Designing a minibinder for a 4Fe-4S ferredoxin-type protein

The target is a 4Fe-4S ferredoxin-type domain-containing protein from Sutterellaceae. Its site consists of a cysteine-containing loop, the helix that follows it, and neighboring strands and loops. The binder has 64 residues and forms two helices. All structures here are computed, and every verdict on binding is a prediction from a modeled interface, not a measurement.

Target sequence: MKKLGFVFDARRCNGCRACVIACKEQQKTPDGVWLRQVKETPNQMMWLSVACNHCEKPACVPACPVKAYTQEPDGLVVQDHAKCIGCQACIAACPFKAPVFDPASKKVFKCDGCIKLLAAGKQPACVQACTQGALQFGPITELKKKYPEAVVAGFEWANKYFGYPANSQTEPHLVIVPLN

Starting binder: QPKEYYEFRRIVRIYNKELSKIVEKMEKAKTKKEYRKLRKEFIEAHKKQNKYHRENEYLLDIYQ

Each trial edits the binder and is compared with the parent sequence, the best design up to that point.

Trial 1 puts tyrosine in place of His53, which is predicted to destabilize the complex. In the binder's second helix, histidine hydrogen bonds to target Asn14 and Gln132. Tyrosine rests against both but bonds to neither, suggesting that ring packing cannot substitute for well-placed polar atoms here.

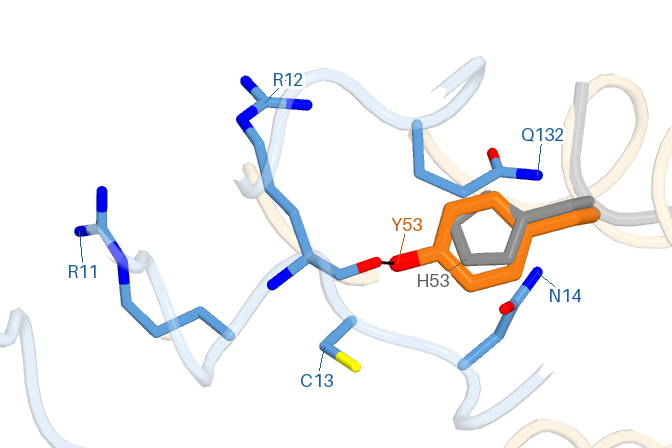
Tyrosine (orange) in place of His53 (gray), with target residues in blue, including Asn14 and Gln132. Throughout, dashed lines are the polar contacts of just the one model drawn; a bond that most other predictions lack is treated as absent in the text.

Trial 2 puts aspartate in place of Ser20, and the binder's predicted hold is weaker. This first-helix serine sits against target Arg17. Aspartate forms a salt bridge with that arginine, but elsewhere the binder gains packing on target Met45 while losing some on Asn14 and Cys16. The new charge pair may not repay the disturbance around it.

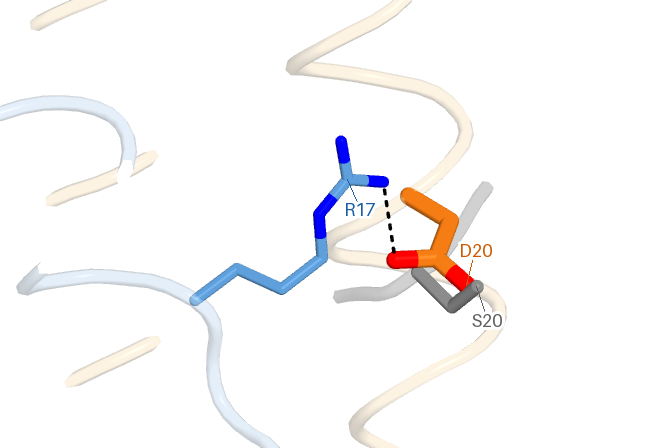
Aspartate in place of Ser20, beside target Arg17.

Trial 3 puts lysine in place of Met26 and valine in place of Gln64. Predicted binding is greatly weakened relative to the parent sequence. Methionine lies against target Ile21, and the terminal glutamine against target Arg11. The variant has no reliable docked arrangement, so its contacts cannot be read. A charge beside hydrophobic Ile21 is a plausible cost, though the edits are not separated.

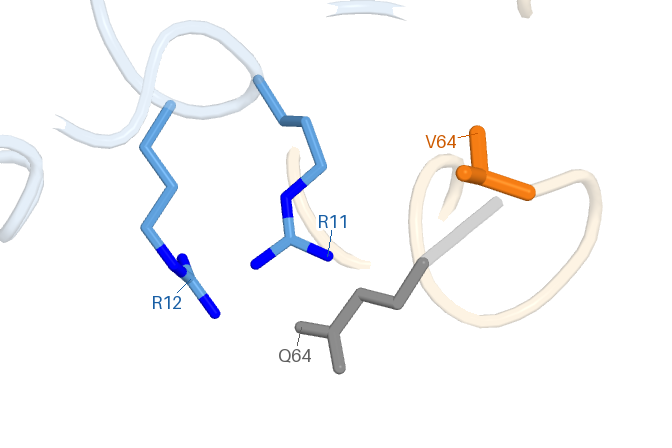
Valine in place of Gln64 near target Arg11 and Arg12, with the variant overlaid on the earlier design's pose.

Trial 4 puts arginine in place of Val12 and valine in place of Gln64, with a predicted destabilization of the complex. The first-helix arginine keeps the old contact with target Asn14, reaches target Trp47 and hydrogen bonds to the backbone of target Cys13. The terminal valine still touches target Arg11, while binder Arg39 leaves target Ile21. These contacts do not clearly explain the decline.

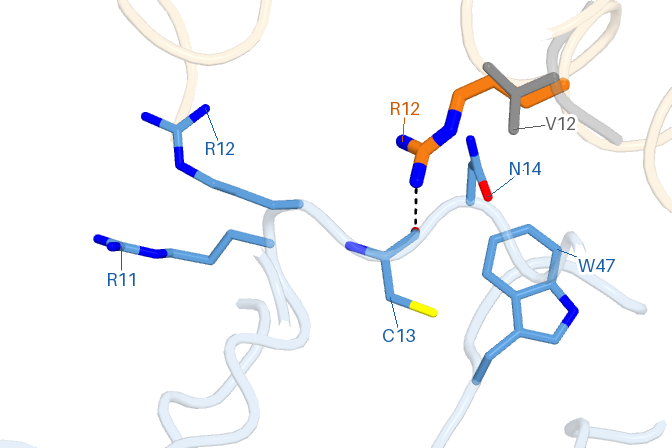
Arginine in place of Val12, with target Cys13, Asn14 and Trp47.

Trial 5 puts asparagine in place of Ser20 and lysine in place of Gln49. The modeled hold on the target is much weaker. Asparagine only grazes target Arg17, where serine sat snugly. In the second helix, lysine keeps glutamine's hydrogen bond to the backbone of target Asn14 but loses the other bond to that residue. Binder Asn50 also loses its bond to target Gln132. Either edit could be responsible.

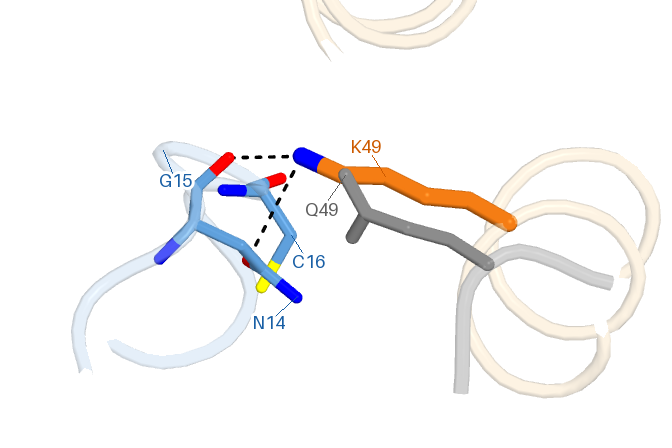
Lysine in place of Gln49, with target Asn14, Gly15 and Cys16.

Trial 6 puts aspartate in place of Ser20 and tryptophan in place of Glu27. The prediction is weakened binding. Tryptophan keeps glutamate's contact with target Trp34 and extends to target Ile21. Aspartate again pairs with target Arg17, but lies near the like charge of target Glu40. The larger hydrophobic contact does not rescue an aspartate that was already unfavorable alone.

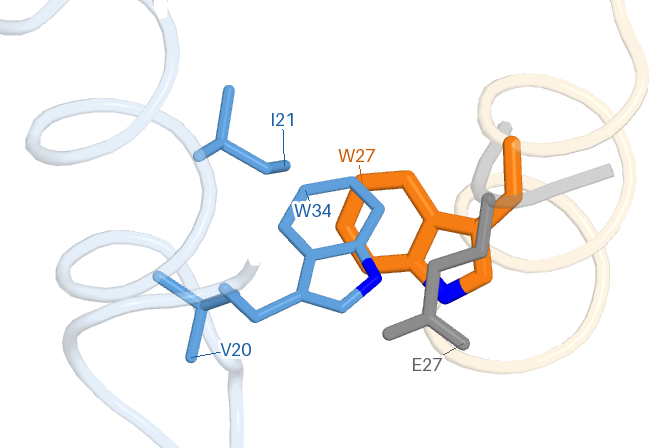
Tryptophan in place of Glu27, with target Val20, Ile21 and Trp34.

Trial 7 puts glutamate in place of Tyr35 and methionine in place of Leu60, and is predicted to destabilize the complex severely. In the second helix, tyrosine lies against target Glu25 and hydrogen bonds to it, whereas leucine only brushes target Arg11. The variant cannot be placed on the target with confidence. Repulsion between the glutamates is a reasonable, unproven explanation.

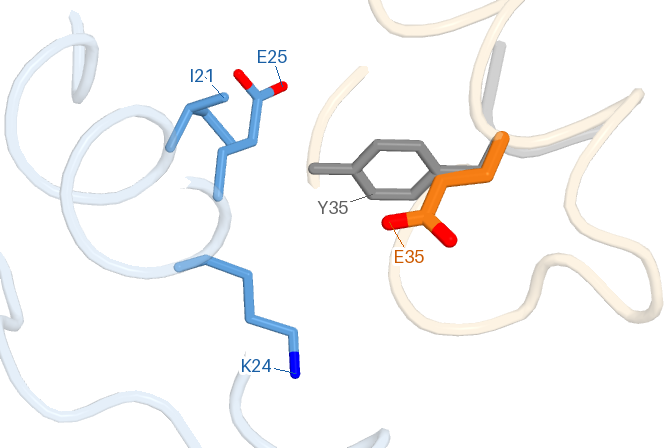
Glutamate in place of Tyr35, with target Ile21, Lys24 and Glu25.

Trial 8 puts asparagine in place of Val12 and lysine in place of Glu27. The binder's predicted hold is stronger. Asparagine retains valine's packing against target Asn14 and adds a hydrogen bond to its backbone. Lysine, like glutamate, lies against target Trp34, and a positive charge generally suits an aromatic face better. Either change may contribute, and both enter the parent sequence.

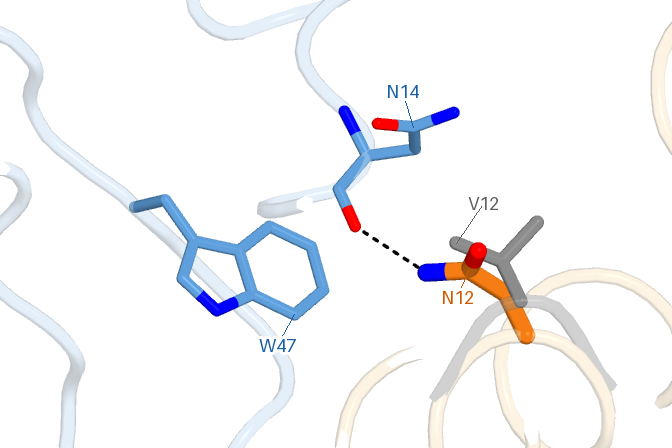
Asparagine in place of Val12, with target Asn14 and Trp47.

Trial 9 puts phenylalanine in place of Gln64, and predicted binding is essentially unchanged. Glutamine now only skims target Arg11, whereas the ring settles against both Arg11 and target Leu179. Binder Asp61, however, loses its salt bridge to target Arg12. Gain and loss may cancel, and glutamine stays.

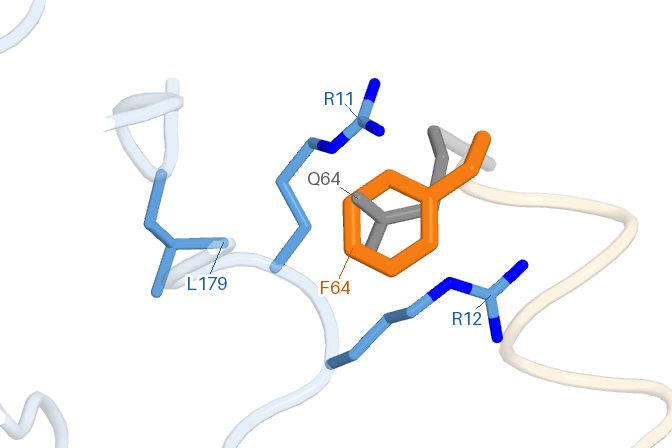
Phenylalanine in place of Gln64, with target Arg11, Arg12 and Leu179.

Trial 10 puts lysine in place of Arg9 and arginine in place of Met26. The modeled complex is greatly destabilized. Binder Arg9 hydrogen bonds to the backbone of target Met45, and binder Met26 covers target Ile21. No dependable pose emerges for the variant. Lysine may not reproduce arginine's bonding geometry, and a charge again replaces a hydrophobic contact, but the two effects cannot be told apart.

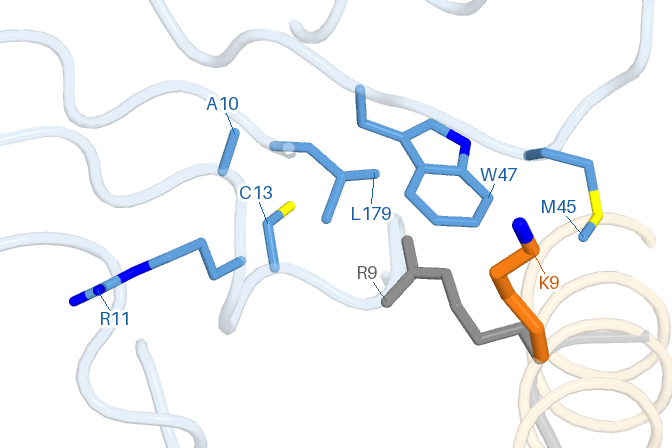
Lysine in place of Arg9 near target Met45, Trp47 and Leu179, with the variant overlaid on the earlier design's pose.

Trial 11 puts serine in place of Asn16 and tyrosine in place of Phe42, and the expected hold is stronger. In the first helix, asparagine hydrogen bonds to target Arg17 and Glu40. Serine keeps the Arg17 bond and trades the other for bonds to target Trp47 and the Gly15 backbone. In the second helix, phenylalanine lies against target Cys16, Ala18 and Ile21. Tyrosine stays on Ile21 and bonds to the Cys16 and Ala18 backbone.

Both hydroxyls appear to satisfy polar groups along the target's main chain, although binder Asn12 and Gln49 each give up a bond to target Asn14. The edits are carried forward together, and neither can be credited alone.

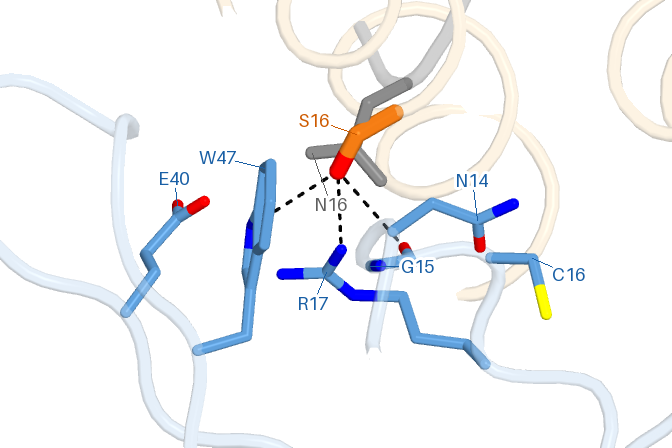
Serine in place of Asn16, with target Gly15, Arg17, Glu40 and Trp47.

Trial 12 puts glutamate in place of Gln1 and tyrosine in place of Lys27. Binding is predicted to weaken relative to the parent sequence. Position 1 makes no lasting target contact with either side chain, and tyrosine lies against target Trp34 as lysine does. Losing the positive charge beside that ring may matter, but the contacts leave the cause open.

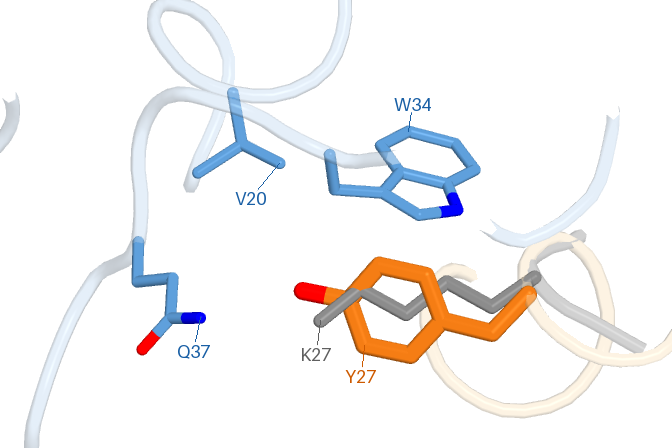
Tyrosine in place of Lys27, with target Val20, Trp34 and Gln37.

Trial 13 puts serine in place of Gln1 and asparagine in place of Gln49, leaving the modeled complex about as stable as before. Position 1 remains free of steady contacts. The shorter amide gives up glutamine's packing and backbone bond at target Asn14 but forms another hydrogen bond to that residue, which may compensate. Neither edit is kept.

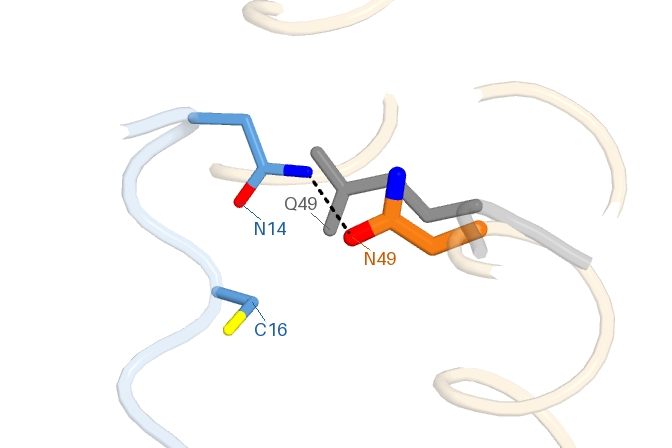
Asparagine in place of Gln49, with target Asn14 and Cys16.

Trial 14 puts methionine in place of Arg9 and proline in place of Ser20. The predicted hold is far weaker. Arginine bonds to the backbone of target Met45 and touches target Leu179, while methionine scarcely reaches Met45. Proline still meets target Arg17, but it lacks a backbone NH and tends to bend helices. Binder Ser16 also loses its hold on target Gly15, consistent with a disturbed first helix.

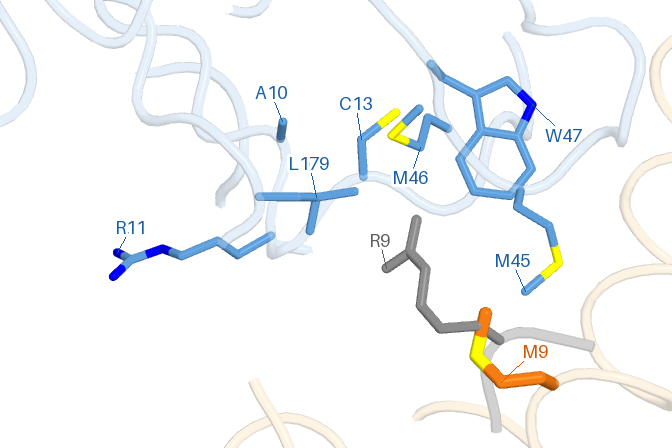
Methionine in place of Arg9, with target Met45, Trp47 and Leu179.

Trial 15 puts methionine in place of Asn12 and tryptophan in place of Gln64, with about the same predicted binding. Methionine rests on target Asn14 as asparagine does. Glutamine here hydrogen bonds to target Arg11, whereas tryptophan finds no steady partner. Both positions seem to allow some latitude, and the parent sequence stands.

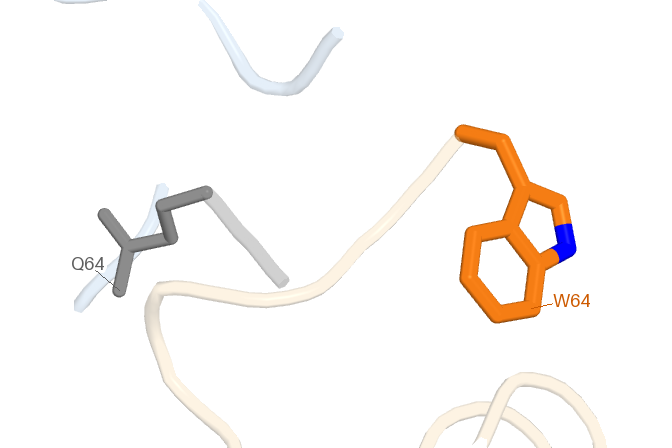
Tryptophan in place of Gln64, with the old binder overlaid on the new pose and no target residue near enough to draw.

Trial 16 puts phenylalanine in place of Leu19 and alanine in place of Val23, which is predicted to destabilize the complex sharply. Both sit in the first helix. Phenylalanine keeps leucine's contact with target Cys16, but alanine hardly reaches target Ile21 and drops valine's contact with target Arg17. Binder Arg39 also leaves Ile21. A cavity, crowding by the ring, or both could spoil the fit.

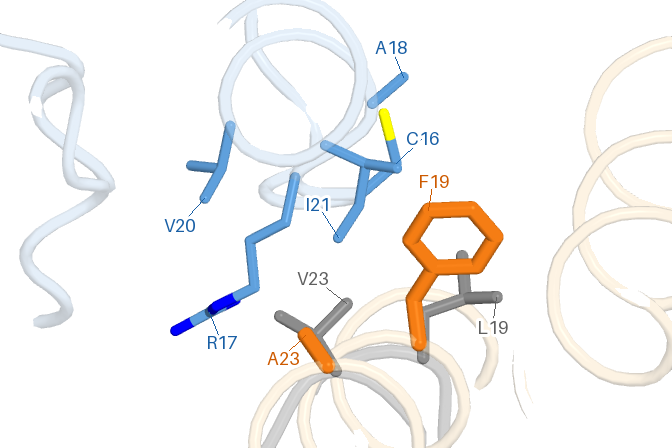
Alanine in place of Val23 and phenylalanine in place of Leu19, with target Cys16, Arg17 and Ile21.

Trial 17 puts isoleucine in place of Lys17 and proline in place of Glu57. The computed hold is roughly unchanged. Isoleucine packs against target Gln44, which lysine only grazes, and binder Arg13 gains a hydrogen bond there. Proline, late in the second helix, forfeits glutamate's salt bridge to target Arg12. The changes may offset each other, and neither is adopted.

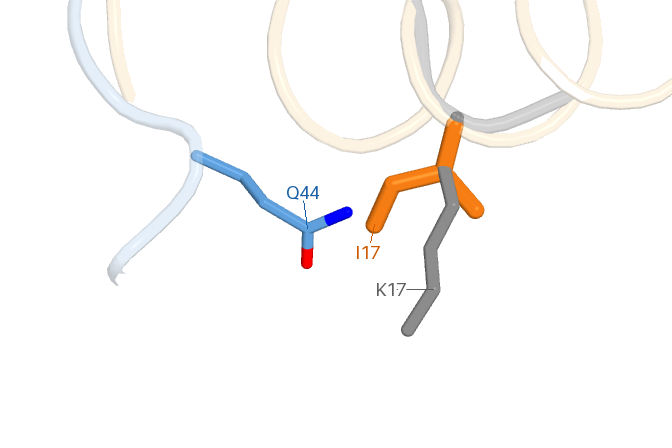
Isoleucine in place of Lys17, beside target Gln44.

Trial 18 puts isoleucine in place of Leu60, and predicted binding improves. Near the end of the second helix, leucine lies against target Arg12, while isoleucine meets both Arg11 and Arg12. Binder Gln64 also gains packing on target Leu179 and a hydrogen bond to the backbone of target Asn180. Arginine has a hydrocarbon stem, and the differently branched side chain probably fits these stems better. The edit is kept.

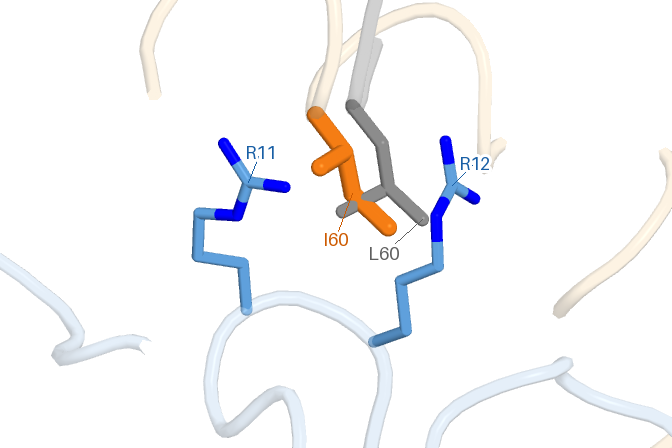
Isoleucine in place of Leu60, with target Arg11 and Arg12.

This last variant is the best overall, with a confidently modeled interface and predicted binding far better than at the start. It carries Asn12, Ser16, Lys27, Tyr42 and Ile60.

Final binder: QPKEYYEFRRINRIYSKELSKIVEKMKKAKTKKEYRKLRKEYIEAHKKQNKYHRENEYLIDIYQ

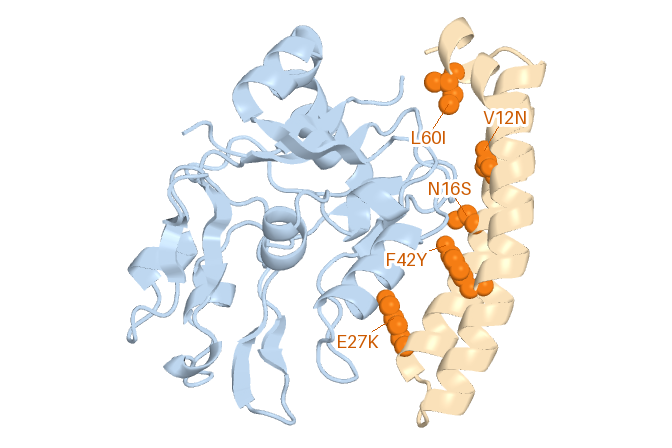
The final complex, with the target pale blue, the binder pale orange and side chains that differ from the start as orange spheres.

The predictions favor polar side chains that fit closely around the target's loop from Asn14 to Arg17. On the binder, these are a small hydroxyl at positions 16 and 20, tyrosine at 42, an amide at 49 and histidine at 53. They also favor hydrophobic cover for target Cys16 and Ile21 from binder Leu19, Val23 and Met26.

Around this center, the favored binder has Arg9 reaching the backbone of target Met45, Lys27 against target Trp34, and Tyr35 and Arg39 meeting target Glu25. Its Ile60 lies on target Arg11 and Arg12, with Glu57 and Asp61 supplying opposite charge. Binder positions 12 and 64 appear more forgiving.

The clearest edits to avoid, each tested alone, are tyrosine at binder position 53 and aspartate at 20. With less certainty, since they come from paired edits, the predictions also disfavor other replacements of Ser20, replacing Arg9, a positive charge at 26, an aromatic ring at 27, an acid at 35, and enlarging position 19 while shrinking 23.